A tryptophan, flanked by other aromatic side chains, marks the binding site on our target, a bacterial YchJ-like middle NTF2-like domain-containing protein.

The target's sequence is: MLTEPCPCQSKKNYQDCCQRYHKDPSKVPTTEHLLRARYTAFVYKLPNFIKQTMIEPALKAYDENFILHSPAQWKSLRILNKDKGGEFDNEGTIQFIVTCLETKESTKPFSVKENSLFKRINGFWVYEKALSIENNPISN

The starting 68-residue minibinder is: GVTVEDLQKLPGVRVYAVIFGNLLILFIRDKDTGEPVASIAIQLDDPKKPEILEEVYEQLKEYIKKKQ

Structure prediction before any mutation:
């Protein structure tokens, strides 16, 4: 884990990338750093960081057991676009794709595309909600 | 109303529910072929979640019927 490449695909090892934010969420400087740290927290099943970096309405529905017991294998994160979310901003959005094998036995991953809204609350970046999601609906 | 458990009982498909961010994501595969049928994301706090689940249920029933 510590000497592995960070799952967020920044090309840094975890200890030099998202681990510092998992230890101290107040140090997250931008929305991109938050997205990468939250993604990595889903990969490593770190529910405390996930909970600490979200607000209502999503926080109301949060259940750490879904995180801890999830069979999902998150495979990649690709950032497509960013609006604001820099060190001096108080909000920003990021459009990204994640890929997932929903179980270890799956061989063909799903992709999920989201445009996410982030806000700075009392100096801390937090995830608020998905502004849009590209679903793959049931085809006939 | 229709629950995730109801979807998971449908024959001919496998339905997995996963949380990511503010989303409940349903990953749905054909049980026989393993091919993706759908991935459907619902915001956890969406007041229309019951209606969306019912629509997914009906659409999956149609998919299963057409396979037979």
């Amino acid at each position: 884990m510590l000497t592995e490449p960070c799952p967020c695909q920044s090309k840094k090892n975890y200890q030099d990338c998202c681990q510092r934010y998992h230890k101290d969420p107040s140090k997250v400087p931008t929305t991109e750093h938050l997205l990468r740290a939250r993604y990595t927290a889903f990969v490593y099943k770190l529910p405390n960081f996930i909970k600490q970096t979200m607000i209502e309405p999503a926080l109301k529905a949060y259940d750490e057991n879904f995180i801890l017991h999830s069979p999902a294998q998150w495979k990649s994160l690709r950032i497509l676009n960013k609006d604001k979310g820099g060190e001096f901003d108080n909000e920003g959005t990021i459009q990204f794709i994640v890929t997932c094998l929903e179980t270890k036995e799956s061989t063909k991953p799903f992709s999920v595309k989201e445009n996410s809204l982030f806000k700075r609350i009392n100096g801390f970046w937090v995830y608020e909600k998905a502004l849009s999601i590209e679903n793959n609906p049931i085809s006939n | 109303g229709v629950t995730v458990e109801d979807l998971q009982k449908l024959p001919g498909v496998r339905v997995y529910a996963v949380i990511f961010g503010n989303l409940l994501i349903l990953f749905i595969r054909d049980k026989d072929t393993g091919e993706p049928v759908a991935s459907i994301a619902i915001q956890l706090d969406d007041p229309k979640k019951p209606e969306i689940l019912e629509e997914v249920y009906e659409q999956l029933k149609e998919y299963i019927k057409k396979k037979q």

That tryptophan is target Trp74, and the binder meets the surface around it with three strands. All structures and binding outcomes here are computed predictions, not measurements.

## Positions 16 and 22

If the binder adopts Tyr16→Arg and Asn22→Asp, are they worth keeping? Yes, predicted binding improves, and this candidate becomes the working design. On the first strand, Arg16 lies against target Glu102 and Thr103, as tyrosine did. In the following loop, Asp22 keeps its backbone hydrogen bond to target Tyr127 and adds bonds to that residue and the Ala130 backbone. These may outweigh repulsion from nearby target Glu114, though neither change is tested alone.

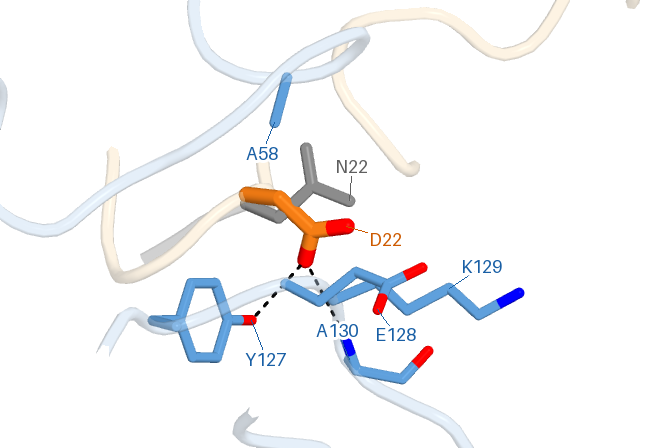
Asn22→Asp, with the old side chain gray, the new one orange, and target residues including Tyr127 and Ala130 blue. Here and below, any dashes link polar atoms that lie close in one sampled model; the text counts only contacts that most of the models share.

## Positions 18 and 29

Would dropping Val18→Phe and Arg29→Glu mean missing a better binder? No, predicted binding falls sharply. First-strand Phe18 trades target Trp74 for Ser70. On the second strand, Arg29 had a salt bridge to target Glu102 and hydrogen bonds to Ser106 and the Lys108 backbone. Glutamate loses these and sets negative charge against negative, a likely penalty.

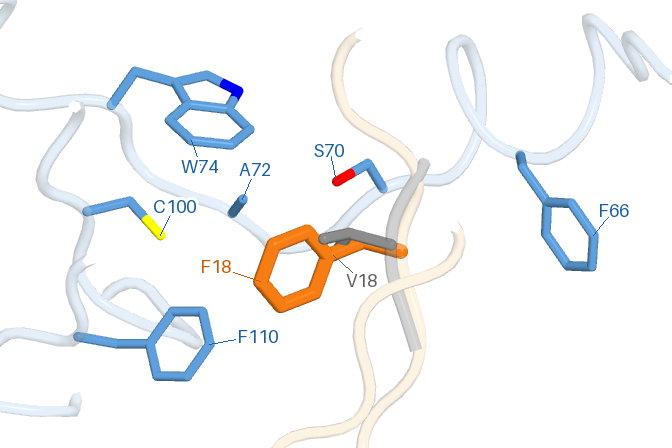
Val18→Phe beside target Ser70, Ala72 and Trp74.

## Positions 18 and 27

Do Val18→Phe and Phe27→Val reduce affinity? Yes, modelled affinity decreases. This time Phe18 retains target Trp74 and reaches Phe110, but the smaller Val27 on the second strand loses target Cys100 and Val112. Neighbouring packing also thins, so the cause could be shared.

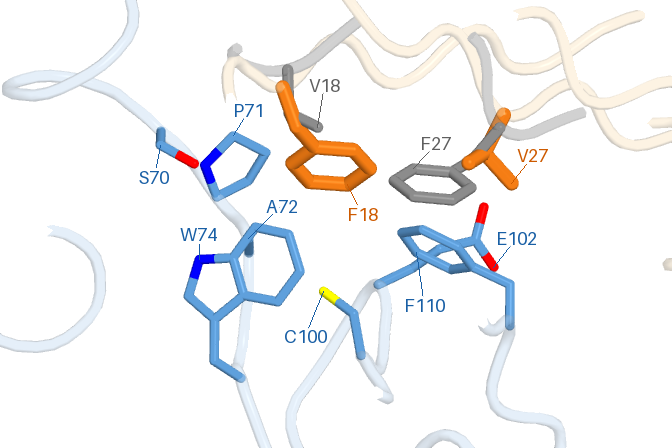
Val18→Phe and Phe27→Val with target Trp74, Cys100 and Phe110.

## Positions 29 and 40

Are Arg29→Phe and Ile40→Val worth adopting? No, predicted binding declines. Phe29 rests against target Glu102 and Phe110 but cannot supply arginine's salt bridge or hydrogen bonds. That seems the likelier cost, since third-strand position 40 only grazes the target either way.

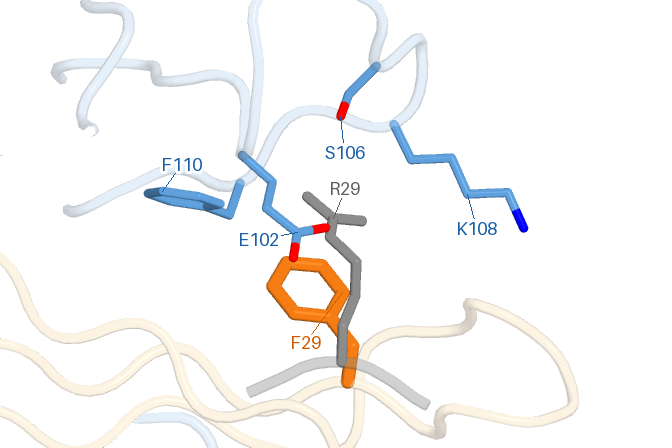
Arg29→Phe near target Glu102, Ser106 and Phe110.

## Positions 27 and 28

Would we miss a better binder by skipping Phe27→Ile and Ile28→Leu? No, it is predicted to bind about the same, and the working design stands. Ile27 keeps target Glu102 and Phe110 while losing Cys100 and Val112, which suggests the latter contacts are dispensable. Binder position 28 stays peripheral.

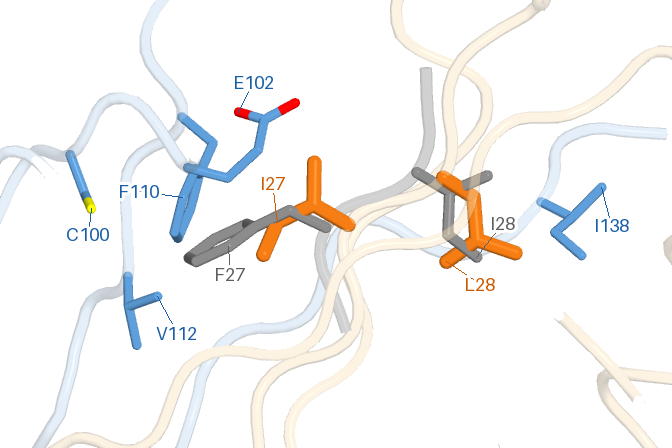
Phe27→Ile and Ile28→Leu with target Cys100, Phe110 and Ile138.

## Positions 23 and 40

Do Leu23→Thr and Ile40→Phe weaken binding? No, computed affinity seems steady, though neither is carried forward. Second-strand Thr23 keeps target Ile133 but loses Ala130, while Phe40 settles against target Asn135 and Pro137, which isoleucine only brushed. Gains and losses may cancel.

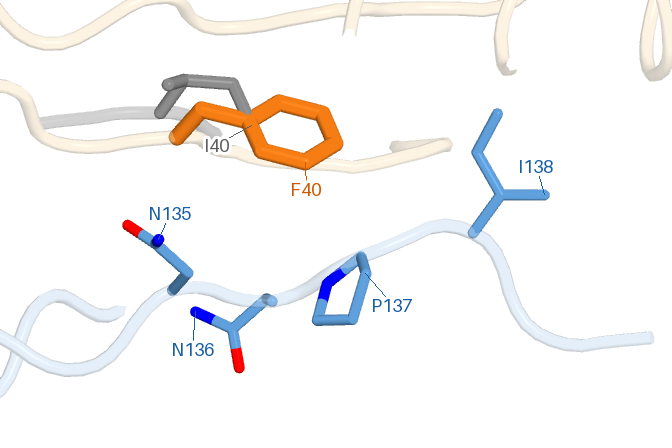
Ile40→Phe beside target Asn135 and Pro137.

## Positions 29 and 39

Would Arg29→Glu and Ser39→Val earn their place? No, predicted binding is far worse. The binder cannot be placed reliably, so its new contacts are unknown. Replacing the salt bridge to target Glu102 with a like charge is again a plausible cause.

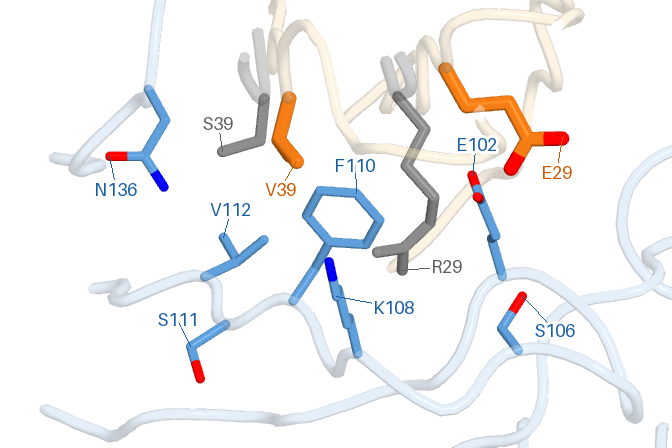
Arg29→Glu and Ser39→Val with target Glu102, Phe110 and Asn136.

## Positions 39 and 43

If we pass over Ser39→Ile and Gln43→Glu, do we lose a better binder? No, modelled binding hardly moves, so both third-strand changes are left behind. Ile39 loses serine's side-chain hydrogen bond to target Asn136 but preserves their backbone pairing and the contact with target Phe110. Glu43 gives up a bond to the target Ala130 backbone. Neither lost bond appears essential.

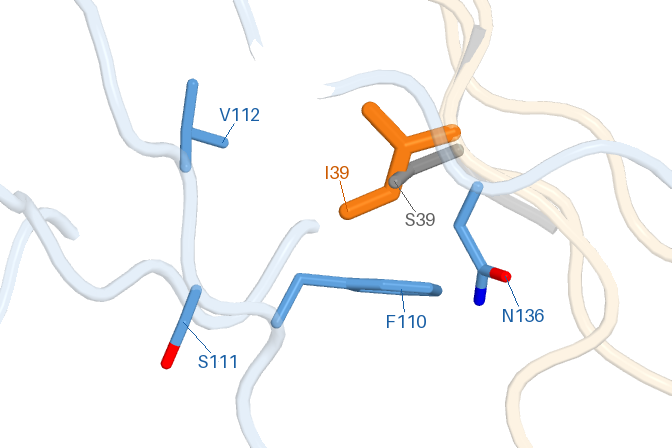
Ser39→Ile near target Phe110 and Asn136.

## Positions 27 and 39

Do Phe27→Tyr and Ser39→Val lower affinity? Yes, it is predicted to drop. Tyr27 gains a hydrogen bond to the target Lys108 backbone but leaves Cys100 and Val112. Val39 keeps backbone pairing with target Asn136, without serine's extra bond. Similar losses were tolerated earlier, so the contacts do not clearly explain this decline.

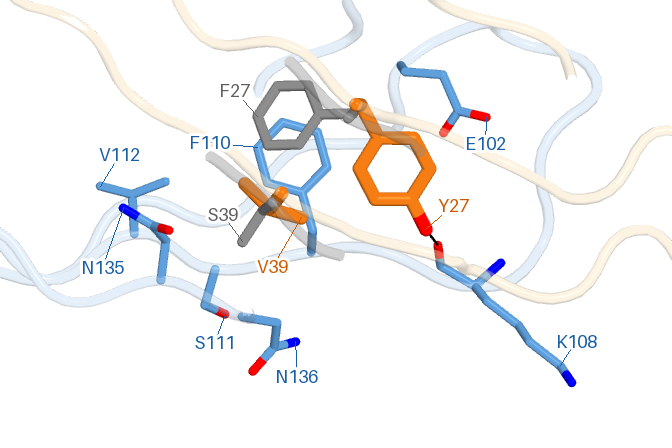
Phe27→Tyr and Ser39→Val with target Lys108, Phe110 and Asn136.

## Positions 22 and 39

Should we keep Asp22→Leu and Ser39→Asn? No, computed binding weakens. Leu22 touches target Ala58, Tyr127 and Lys129 but makes none of aspartate's hydrogen bonds, and Asn39 loses even the backbone pairing with target Asn136. Either loss could matter.

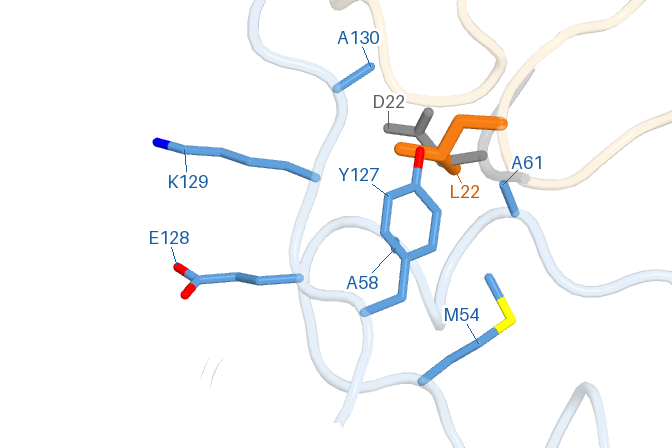
Asp22→Leu beside target Ala58, Tyr127 and Lys129.

## Positions 22 and 27

Would discarding Asp22→Pro and Phe27→Pro cost us a better binder? No, this candidate is expected to bind less well. Pro22 contacts target Ala58 and Tyr127, but the hydrogen bonds there vanish. Pro27 loses target Cys100 and Val112 and, lacking a backbone amide hydrogen, may also unsettle its strand.

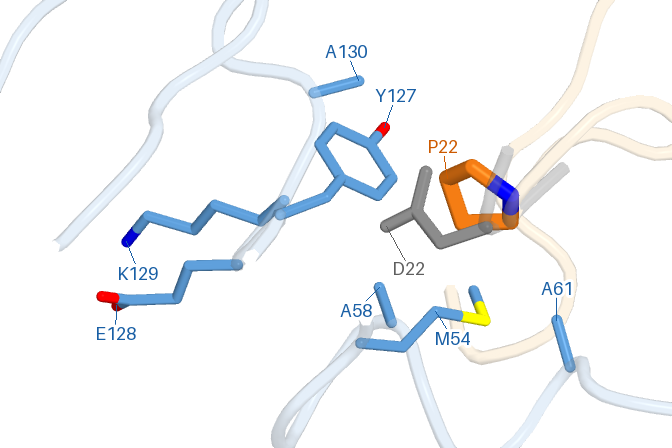
Asp22→Pro near target Ala58 and Tyr127.

## Positions 22 and 28

Does affinity suffer with Asp22→Trp and Ile28→Phe? Yes, the prediction is weaker. Trp22 spreads across more surface, including target Pro57, Ala58 and Ala61, yet forms no hydrogen bonds, and Phe28 makes no lasting target contact. Broader packing apparently fails to replace the loop's polar bonds.

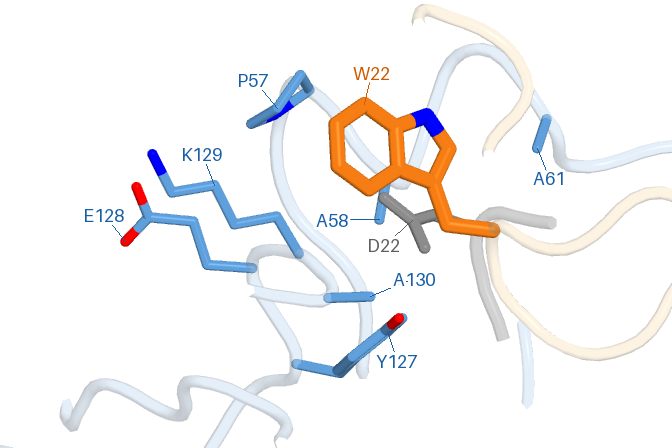
Asp22→Trp with target Pro57, Ala61 and Tyr127.

## Positions 18 and 21

Are Val18→Thr and Gly21→Asn worth taking on? Yes, predicted binding improves, and both enter the working design. Threonine resembles valine in size but carries a hydroxyl: Thr18 leaves target Trp74 and hydrogen-bonds to Ser70 and the Phe66 backbone. In the loop, where glycine scarcely met the target, Asn21 bonds to target Arg38 and Glu114.

The binder also shifts, its Arg16 gaining a salt bridge to target Glu102 while its Asp22 moves clear of target Glu114 and loses a bond to Tyr127. Better polar pairing probably helps, but the credit cannot be divided.

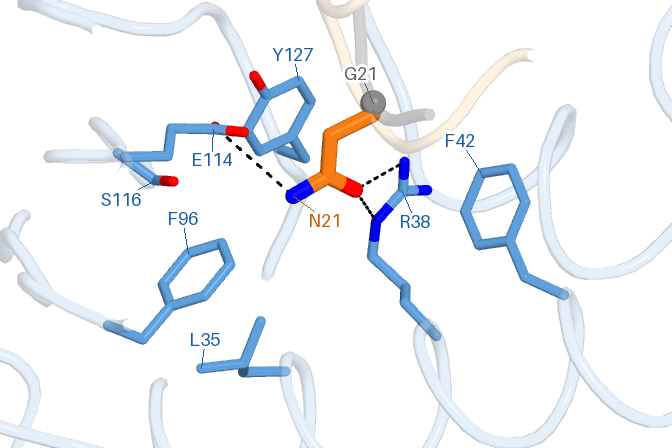
Gly21→Asn among target Arg38, Glu114 and Tyr127.

## Positions 16 and 42

Would leaving out Arg16→Asp and Ile42→Met mean overlooking a better binder? No, modelled binding is much worse. Asp16 touches target Pro71, abandoning Thr103 and the Glu102 salt bridge. Third-strand position 42 goes from marginal contact to nothing steady, so the charge reversal is the stronger suspect.

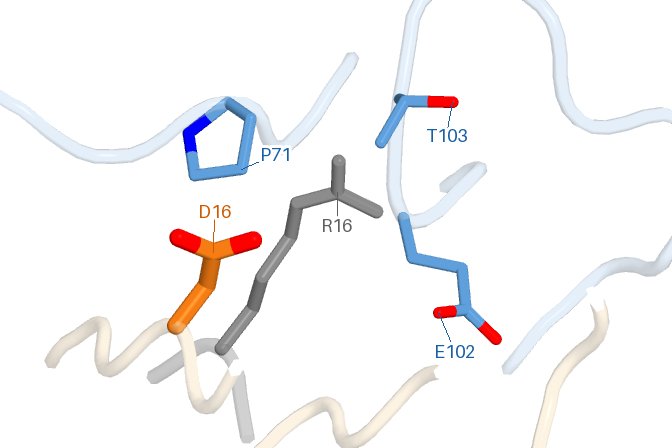
Arg16→Asp beside target Pro71, Glu102 and Thr103.

## Positions 19 and 29

Do Ile19→Met and Arg29→His reduce affinity? Yes, computed affinity falls. First-strand Met19 leans on target Phe66, as isoleucine did. His29 hydrogen-bonds to target Glu102, but histidine is mostly uncharged at neutral pH, and the missing salt bridge may account for the decline.

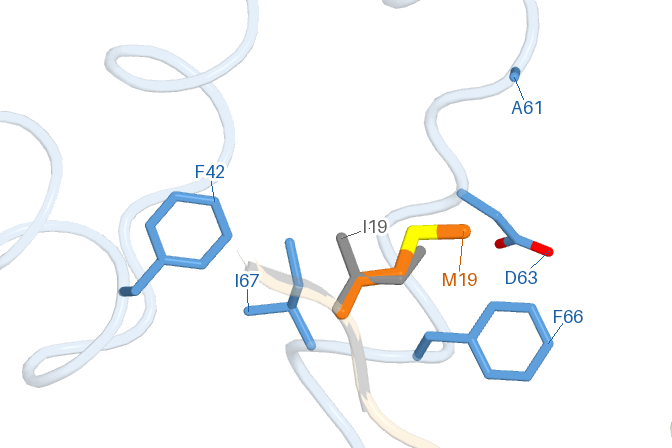
Ile19→Met near target Asp63, Phe66 and Ile67.

## Positions 19 and 43

If adopted, would Ile19→Glu and Gln43→Ile be worth keeping? Yes, predicted binding improves, and both join the working design. Glu19 stays against target Phe66 and adds a hydrogen bond to the Asp63 backbone. Ile43 loses its bond to the target Ala130 backbone but extends its packing to Ser132 and Ile133, the latter a natural hydrophobic partner. Either change could drive the gain.

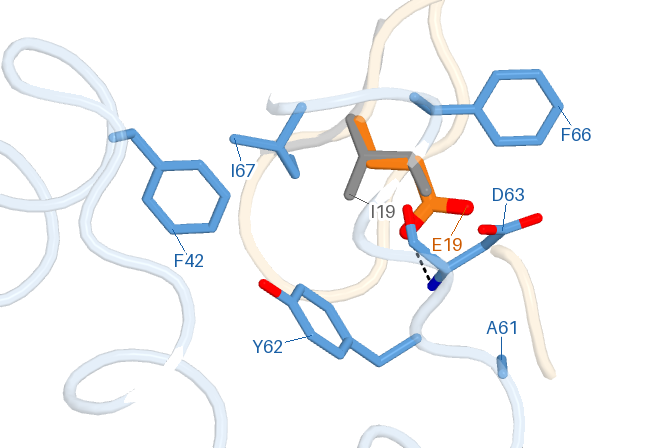
Ile19→Glu beside target Asp63 and Phe66.

## Reading the interface

The best design overall carries Tyr16→Arg, Val18→Thr, Ile19→Glu, Gly21→Asn, Asn22→Asp and Gln43→Ile, and is predicted to bind far better than the start.

Its sequence is: GVTVEDLQKLPGVRVRATEFNDLLILFIRDKDTGEPVASIAIILDDPKKPEILEEVYEQLKEYIKKKQ

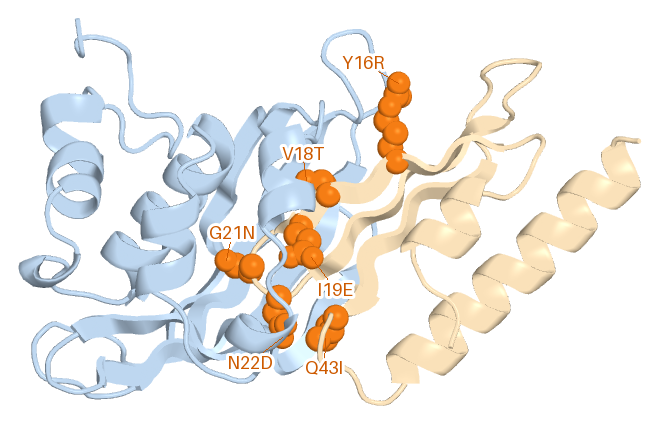
The final complex, with the target pale blue, the binder pale orange and changed side chains as orange spheres.

The predictions favor a hydrophobic centre surrounded by well-matched polar groups. Binder Phe20, never varied, nestles among target Tyr39, Phe42, Trp74, Phe96 and Val98 in both the starting and final designs. Phenylalanine or isoleucine suits binder position 27 against target Phe110, and isoleucine at binder position 43 packs beside target Ile133.

Around that centre, they favor arginines at binder positions 16 and 29, facing target Glu102, and hydrogen-bonding residues along the first strand and loop: Thr18, Glu19, Asn21 and Asp22. Because the changes come in pairs, each preference is an inference. The predictions argue against phenylalanine at binder position 18, nonpolar replacements at 22, and valine, tyrosine or proline at 27. They also disfavor losing the positive charge at 29 and, most strongly, placing an acidic side chain at 16 or 29.